This site on an ABM domain-containing protein posed a mixed chemical problem. Phenylalanine, proline and isoleucine offered nonpolar surface, but they lay among several arginines, a glutamate and exposed backbone. A binder had to cover the oily part without depriving those polar groups of partners.

Target sequence: MTGDPTPTTAEGTGGSGTSRARVLIYTAAPSGEPGAVEAAYHQISRDLAGTPGLLGNELLRAADDPAAFVVMSEWESLAAFRSWEEGAAHRGTTAPLRRYQRAPGGRPFGIYEVTAAY

Starting helical minibinder: LKKKSREELKREHLEEGFRLVEYFVKQGVSASFFLDWFLEQVAQHPEVFTEEEKREAVRGLKESFDRKKRRLQ

Predicted complex (target, then binder):
Amino acid sequence: MTGDPTPTTAEGTGGSGTSRARVLIYTAAPSGEPGAVEAAYHQISRDLAGTPGLLGNELLRAADDPAAFVVMSEWESLAAFRSWEEGAAHRGTTAPLRRYQRAPGGRPFGIYEVTAAY
Amino acid sequence: LKKKSREELKREHLEEGFRLVEYFVKQGVSASFFLDWFLEQVAQHPEVFTEEEKREAVRGLKESFDRKKRRLQ
């Protein structure tokens, strides 16, 4: 059997079986504002630094549309994300991004659990 | 190309909002998250809703959200 361990269920460091979560926010820069999403992303990321349960985030540009981006955050669990999202301060922290949010296919965002990783 | 009336555009925004209530509730997000999203969509088309119409829409959407959340508990 050539060196292929069975994929394991994704777990956070020190986890007890709670799956990590990924939150995808679909965005686009308006015509005439090419850096707008990037600027909003950097602003919210500075403000999110140190958030309990936030493992990190990334800004992804669509390969087929230079104006379209995904802001992807990773959380220790769905519960960690939901606890933060229900908190009073989150609304001001993420407000700079909301005007650029789009709903491709009628879905303005996605929330996923990580069920496998290598 | 036929241009949509203000009333048709308003109806379309409201229908989309009510259609997405279940999606937002099932993601486990707050009512404020959903309403902020809706108000931002409406804000991009300021001539479509009056301020009174926005208040009425928010009231209805919040009631729908809260009802769906209770039913899914």
């Amino acid at each position: 059997m050539t060196g292929d361990p069975t994929p394991t269920t994704a777990e956070g460091t020190g986890g007890s079986g709670t799956s990590r979560a990924r939150v995808l926010i679909y965005t686009a820069a308006p015509s005439g504002e090419p850096g707008a999403v990037e600027a909003a992303y950097h602003q919210i990321s500075r403000d999110l630094a140190g958030t309990p349960g936030l493992l990190g985030n990334e800004l992804l540009r669509a390969a087929d549309d230079p104006a379209a981006f995904v802001v992807m955050s990773e959380w220790e669990s769905l519960a960690a994300f939901r606890s933060w999202e229900e908190g009073a301060a989150h609304r001001g922290t993420t407000a700079p991004l909301r005007r650029y949010q789009r709903a491709p296919g009628g879905r303005p965002f996605g929330i996923y659990e990580v069920t496998a990783a290598y | 190309l036929k241009k949509k009336s203000r009333e048709e555009l308003k109806r379309e925004h409201l229908e989309e909002g009510f259609r997405l209530v279940e999606y937002f509730v099932k993601q486990g997000v707050s009512a404020s998250f959903f309403l902020d999203w809706f108000l931002e969509q409406v804000a991009q088309h300021p001539e479509v809703f009056t301020e009174e119409e926005k208040r009425e829409a928010v009231r209805g959407l919040k009631e729908s959200f809260d009802r769906k959340k209770r039913r899914l508990q």

All structures and binding changes described here were predicted by a computational model, and none was observed experimentally. Each variant was made from the baseline, meaning the best design up to that point, and compared with it. Substitutions are all in the 73-residue binder, and residues numbered 81 or higher belong to the target.

## Variant 1: p.Leu20Ser + p.Phe24Leu + p.Trp37Leu

In helix 1, Leu20 grazed target Gly106 and Phe24 rested on Pro108 and Phe109, while Trp37 met Pro108 from helix 2. Together the substitutions weakened predicted binding, and no reliable bound arrangement emerged. All three side chains became smaller, which probably left the patch around Pro108 poorly covered.

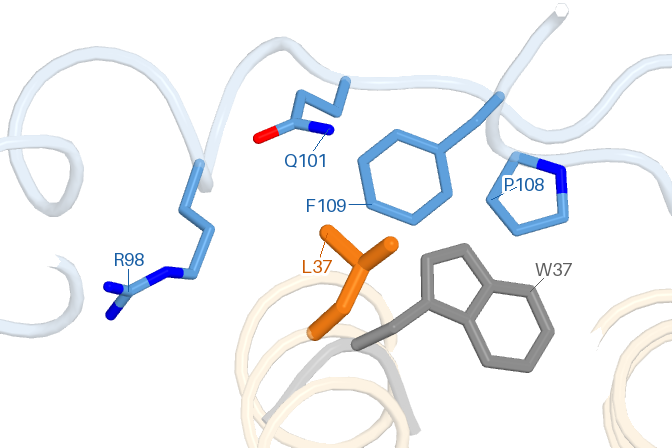
Position of p.Trp37Leu, with the old side chain in gray, the new one in orange, and target Arg98, Gln101, Pro108 and Phe109 in blue. Throughout, dashed lines are the polar contacts of just the one model drawn; some don't hold up in repeat predictions, and the text doesn't count them.

## Variant 2: p.Val29Arg + p.Ser30His + p.Ser32Trp

The binder was altered at loop residues Val29, which touched target Phe109, and Ser30, which hydrogen-bonded to Glu85, and at Ser32, which met Arg91 from helix 2. Its modelled grip was thereby loosened, and its placement became uncertain. Three large side chains may have crowded a close approach, with Arg29 also bringing charge to a nonpolar contact.

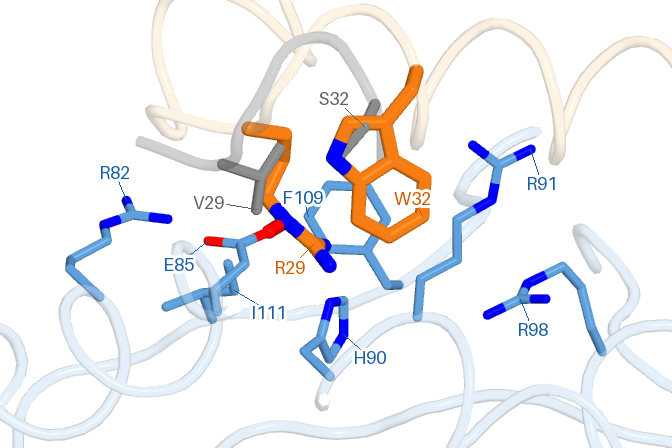
Positions of p.Val29Arg + p.Ser32Trp, with target Glu85, Arg91, Phe109 and neighbours.

## Variant 3: p.Phe33Met

Phe33, in helix 2, lay against target Glu85 and Phe109. Predicted binding improved after the substitution, and this variant became the baseline. Met33 kept the same partners, so the contacts alone did not explain the gain. A flexible, unbranched side chain may have fitted between them more easily than a rigid ring.

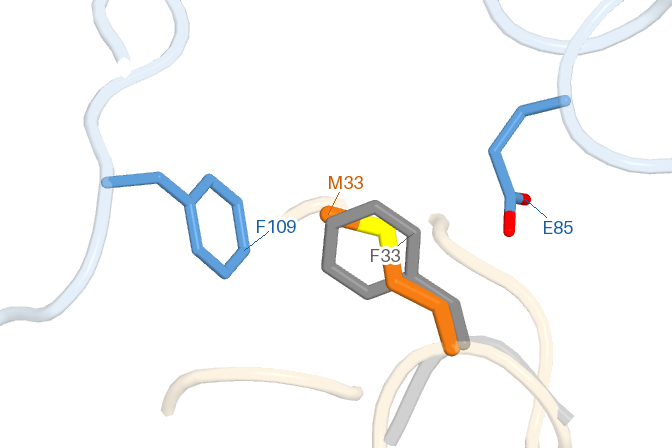
Close-up of p.Phe33Met with target Glu85 and Phe109.

## Variant 4: p.Tyr23Met + p.Ser30Asn + p.Asp36Tyr

Tyr23, in helix 1, lay along target Arg107, Pro108 and Phe109, hydrogen-bonding to Arg107 and the Phe109 backbone. Ser30 bonded to Glu85, and Asp36 in helix 2 formed salt bridges with Arg91 and Arg98. The substitutions greatly weakened computed binding, leaving no dependable model of the complex. Losing both the tyrosine hydroxyl and the acidic charge was a plausible cause.

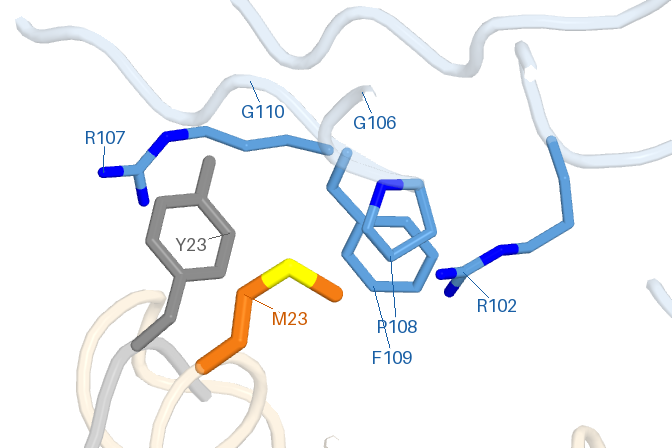
Close-up of p.Tyr23Met with target residues including Arg107, Pro108 and Phe109.

## Variant 5: p.Val29Tyr

The binder was altered only at Val29, the loop residue resting on target Phe109. Its predicted grip was sharply loosened, and it could not be placed with confidence. The likeliest reading was that the space occupied by valine could not take an aromatic ring.

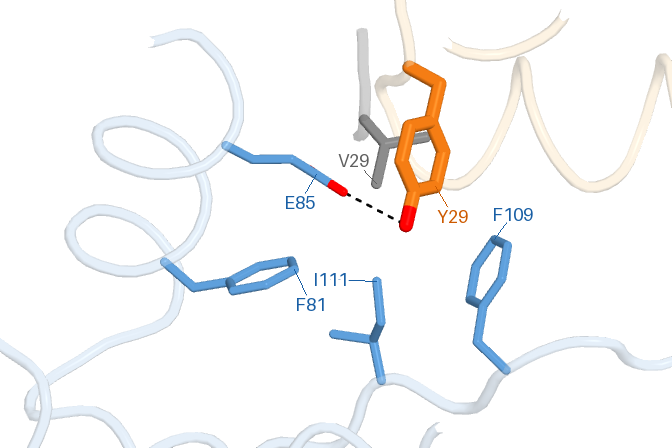
Close-up of p.Val29Tyr with target Phe81, Glu85, Phe109 and Ile111.

## Variant 6: p.Glu63Lys

Glu63, in helix 3, had no lasting contact with the target. Modelled binding remained comparable after the charge reversal, and the substitution was not carried forward. Lys63 found no steady partner either, consistent with a position away from the interface.

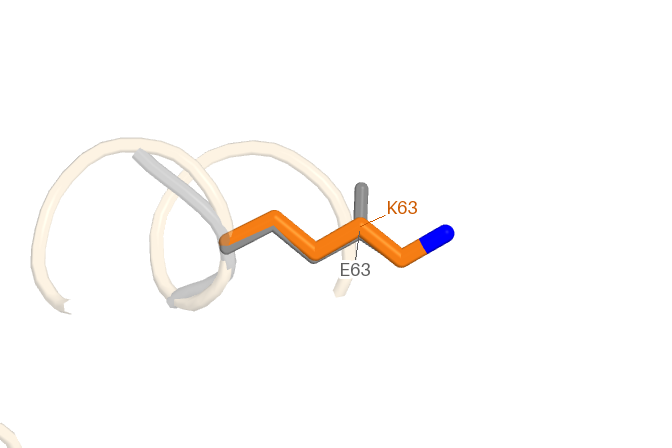
Close-up of p.Glu63Lys, with no target residue near enough to be drawn.

## Variant 7: p.Tyr23Glu + p.Val29Phe + p.Met33Val

Tyr23, Val29 and Met33 all touched target Phe109, from helix 1, the loop and helix 2 respectively. Replacing them greatly weakened predicted binding and left the bound geometry unresolved. Phe29 probably crowded the loop as tyrosine had, although the smaller residues at 23 and 33 could also have uncovered Phe109.

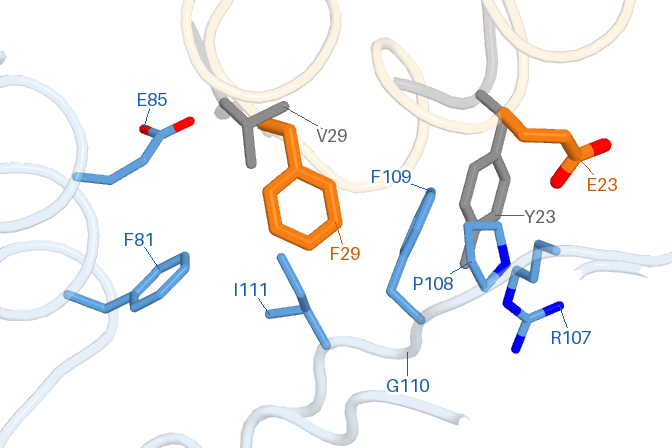
Positions of p.Tyr23Glu + p.Val29Phe, with target Phe81, Arg107, Phe109 and neighbours.

## Variant 8: p.Met33Lys + p.Glu40Gln

Helix 2 was altered at Met33, which contacted target Glu85 and Phe109, and at Glu40, which lay against Arg98 and Arg99. The computed grip became far looser, with no trustworthy placement. Adding a positive charge and removing a negative one probably suited this arginine-rich surface poorly, even with Glu85 near the lysine.

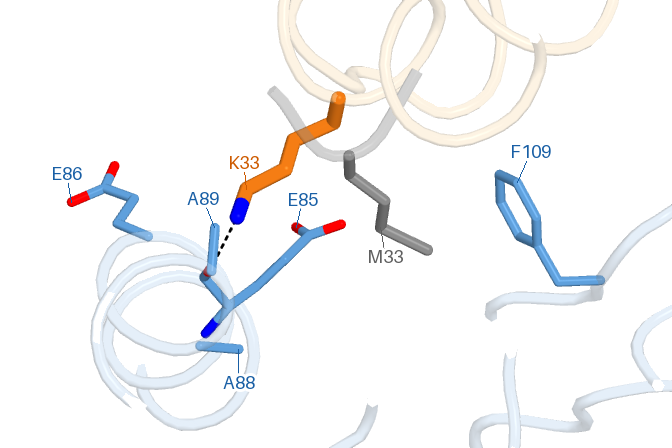
Close-up of p.Met33Lys with target residues including Glu85, Glu86 and Phe109.

## Variant 9: p.Phe24Tyr + p.Phe34Leu + p.Trp37Tyr

Phe24 covered target Pro108 and Phe109, Trp37 touched Pro108, and Phe34 in helix 2 had no stable target contact. Predicted binding improved, and all three substitutions joined Met33 in the baseline.

Tyr24 kept its packing and hydrogen-bonded to the Phe109 backbone, while Tyr23 and Gln27 lost contact with that residue. Leu34 reached Phe109, and Tyr37 spanned Gln101, Pro108 and Phe109. Val29 also gained Ile111, and Met33 gained Phe81. The tyrosines may have suited a nonpolar patch with polar edges, but no substitution was tested alone.

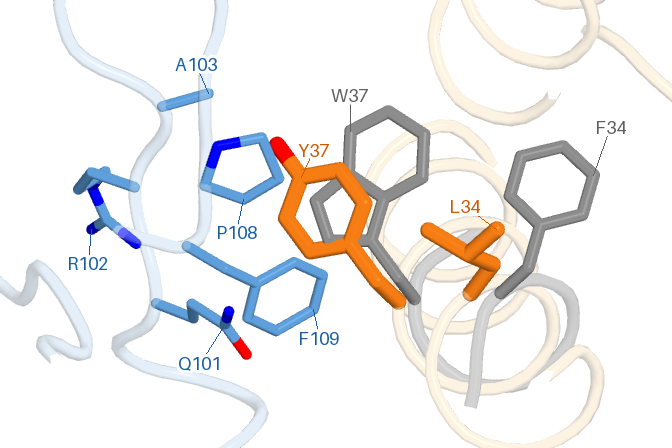
Positions of p.Phe34Leu + p.Trp37Tyr, with target Gln101, Pro108, Phe109 and neighbours.

## Variant 10: p.Leu34Phe + p.Glu47Gly

Leu34 touched target Phe109, whereas the loop residue Glu47 had no steady target partner. The pair strengthened modelled binding and was carried forward. Neither new residue made lasting contact with the target. Tyr23 took back the Phe109 backbone bond from Tyr24 and lost its bond to Arg107, Gln27 returned to Phe109, and Val29 left Ile111. The benefit was presumably indirect, perhaps arising from helix packing or loop shape.

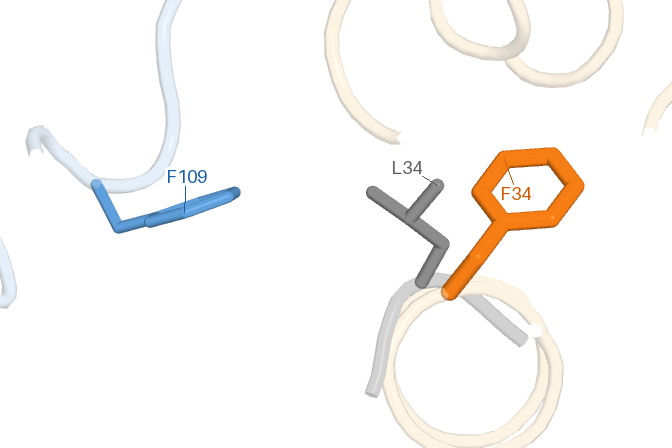
Close-up of p.Leu34Phe with target Phe109.

## Variant 11: p.Leu20Phe + p.Ser30Gly

The binder was altered at Leu20, now resting on target Pro108, and Ser30, which held Glu85 through both backbone and side chain. Its predicted grip was thereby loosened. Phe20 still met Pro108, but Gly30 kept only the backbone bond. Binder Arg19 lost its hold on Gly106, and the Phe109 backbone bond passed from Tyr23 to Tyr24. Either the missing hydroxyl or a displaced helix 1 could have been responsible.

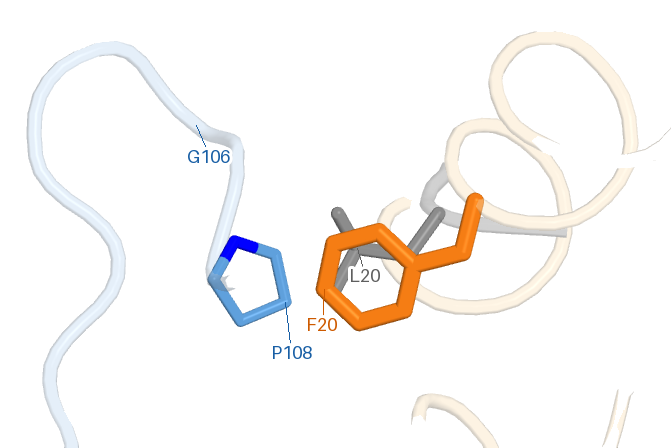
Close-up of p.Leu20Phe with target Gly106 and Pro108.

## Variant 12: p.Glu40Trp

Glu40 lay against target Arg98 and Arg99. Computed binding deteriorated severely after this single substitution, and no credible complex emerged. The glutamate had probably offered favorable charge even without a salt bridge, though the bulk of tryptophan may have mattered as much.

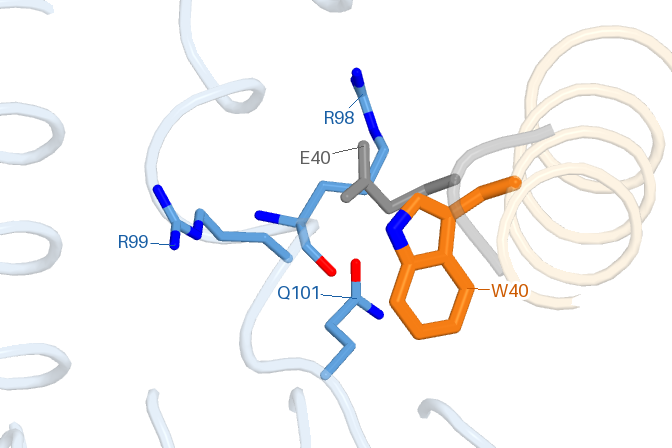
Close-up of p.Glu40Trp with target Arg98, Arg99 and Gln101.

## Variant 13: p.Gln27Val + p.Ser30Phe + p.Tyr37Ala

Gln27, in helix 1, touched target Phe109 and bonded through its backbone to Arg82. Ser30 held Glu85, and Tyr37 covered Gln101 and Pro108. The substitutions greatly weakened predicted binding.

The backbone bonds survived, but Val27 shifted to Ile111, and Phe30 lay on Glu85 and Glu86 without a side-chain bond. Ala37 touched Pro108 and Phe109 but not Gln101, while binder Arg19 and Leu20 lost Gly106 and Pro108 respectively. The new contacts apparently could not make up for the lost ring and hydroxyl.

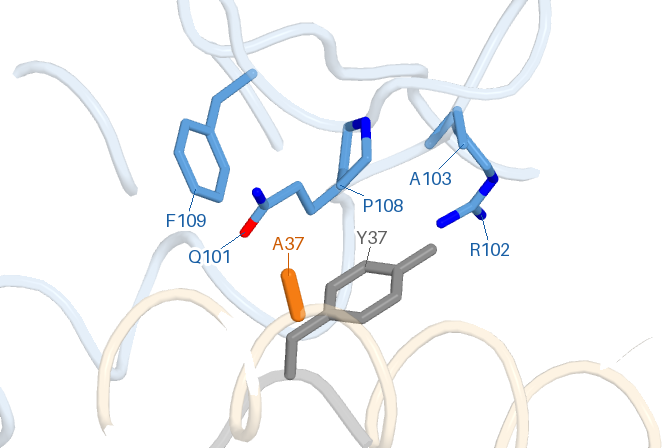
Close-up of p.Tyr37Ala with target residues including Gln101, Pro108 and Phe109.

## Variant 14: p.Val29Trp + p.Asp36Val + p.Gln44Met

The binder was altered where Val29 met target Phe109, Asp36 paired with Arg91 and Arg98, and Gln44 in helix 2 hydrogen-bonded to the Arg99 backbone. Its modelled grip was drastically loosened, and its position became uncertain. Tryptophan was probably too large for the loop, and neither Val36 nor Met44 could supply the former polar bonds.

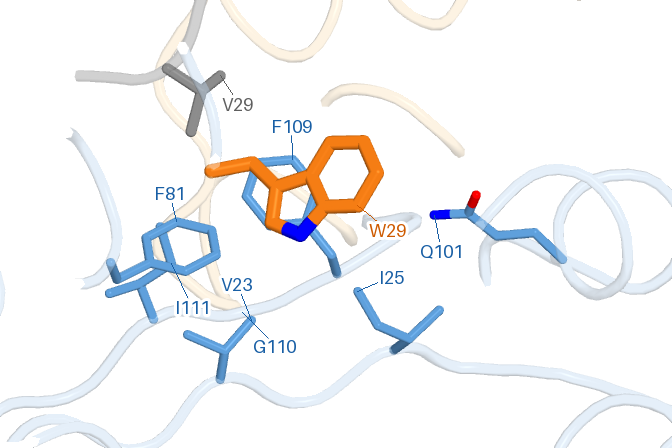
Close-up of p.Val29Trp laid onto the baseline's pose, with target residues including Phe81, Phe109 and Ile111.

## Variant 15: p.Tyr24Phe + p.Gln27Tyr + p.Tyr37His

Tyr24 and Gln27 both touched target Phe109, while Tyr24 and Tyr37 shared Pro108. Predicted binding deteriorated greatly, without a reliable bound structure. Since earlier baselines had accommodated Phe24, the added bulk at 27 or the smaller, more polar ring at 37 seemed the likelier cause.

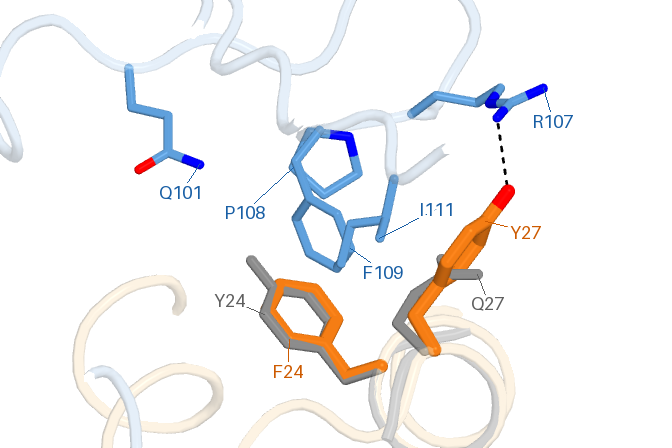
Positions of p.Tyr24Phe + p.Gln27Tyr, with target Pro108, Phe109, Ile111 and neighbours.

## Variant 16: p.Leu20Trp + p.Ser30Arg + p.Met33Tyr

Leu20 contacted target Pro108, Ser30 bonded to Glu85, and Met33 lay against Glu85 and Phe109. The substitutions greatly weakened computed binding, and no new contacts could be assigned with confidence. Arginine might in principle have paired with Glu85, but enlarging all three residues probably prevented a close fit.

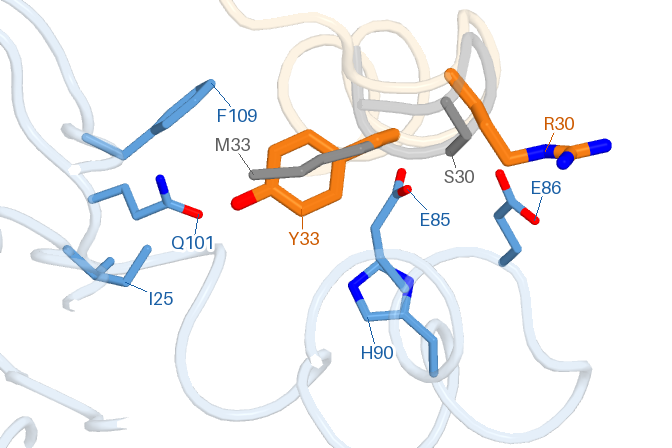
Positions of p.Ser30Arg + p.Met33Tyr, with target Glu85, Glu86, Phe109 and neighbours.

## Variant 17: p.Gln27Val + p.Gly28Gln

The junction of helix 1 and the loop was altered at Gln27, which contacted target Arg82 and Phe109, and Gly28, which only brushed Arg82. The predicted grip was thereby loosened. Val27 kept both partners and added Ile111, and Gln28 lay against Arg82 and bonded to it through its own backbone, but Val29 lost Phe109. Replacing glycine may have reshaped the turn, although that effect was not isolated.

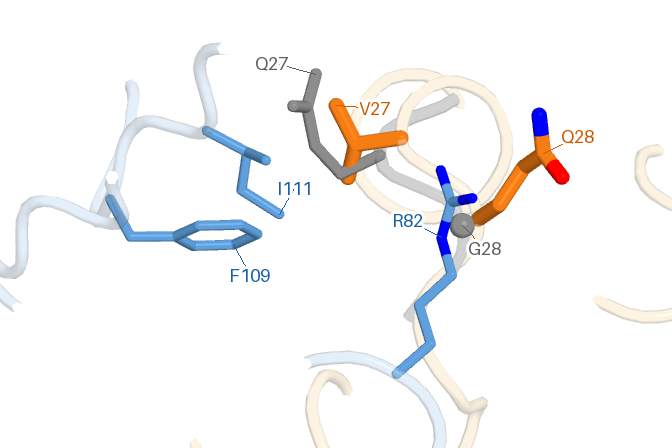
Positions of p.Gln27Val + p.Gly28Gln, with target Arg82, Phe109 and Ile111.

## Variant 18: p.Val29Leu

Val29 rested on target Phe109. Modelled binding deteriorated after the change to leucine. Leu29 reached Phe81, Glu85 and Ile111 as well as Phe109, but Met33 lost its contact with Phe109. The longer side chain seemed to displace its neighbour, a milder form of the crowding inferred for aromatic residues here.

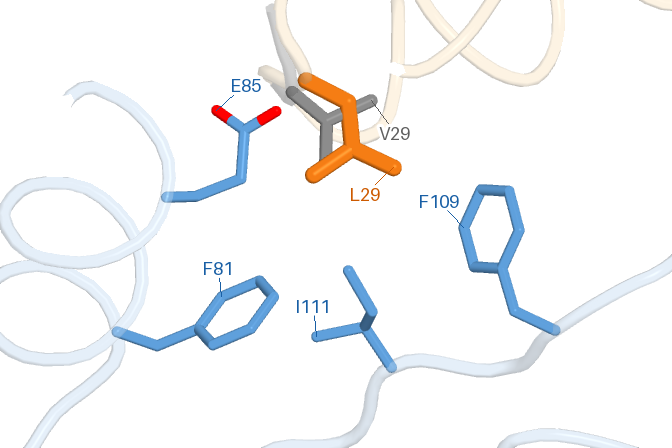
Close-up of p.Val29Leu with target Phe81, Glu85, Phe109 and Ile111.

## What the predictions favored

Variant 10 was the best design overall, with predicted binding far better than that of the starting binder. It carried p.Phe24Tyr + p.Phe33Met + p.Trp37Tyr + p.Glu47Gly, position 34 having returned to phenylalanine.

Final sequence: LKKKSREELKREHLEEGFRLVEYYVKQGVSASMFLDYFLEQVAQHPGVFTEEEKREAVRGLKESFDRKKRRLQ

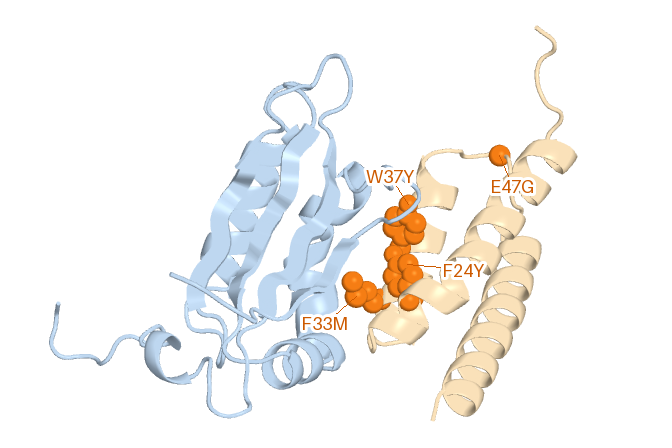
The whole final complex, with the target in pale blue, the binder in pale orange and the side chains that differ from the start as orange spheres.

The predictions favored close-fitting coverage of target Pro108 and Phe109. Tyrosines at binder positions 23, 24 and 37 supplied it alongside Leu20, with Tyr23 or Tyr24 also bonding to the Phe109 backbone. Single substitutions gave the firmest evidence: flexible methionine was preferred to phenylalanine at 33, compact valine to leucine or tyrosine at 29, and glutamate to tryptophan at 40.

Around that patch, the favored design kept Gln27 and Gly28 at the turn, a small hydroxyl-bearing Ser30 for target Glu85, and acidic Asp36 and Glu40 toward target Arg91, Arg98 and Arg99. Binder Arg19 and Gln44 added hydrogen bonds to the target backbone. Support for most of these choices, as for the tyrosines, came from modelled contacts or combined substitutions and was less certain.

The predictions disfavored extra bulk in the loop at 28 to 30, smaller replacements for the rings at 23, 24 and 37, and loss of the acids facing the arginines. Reaching more target residues brought no predicted benefit when it cost Val29 or Met33 its contact with Phe109.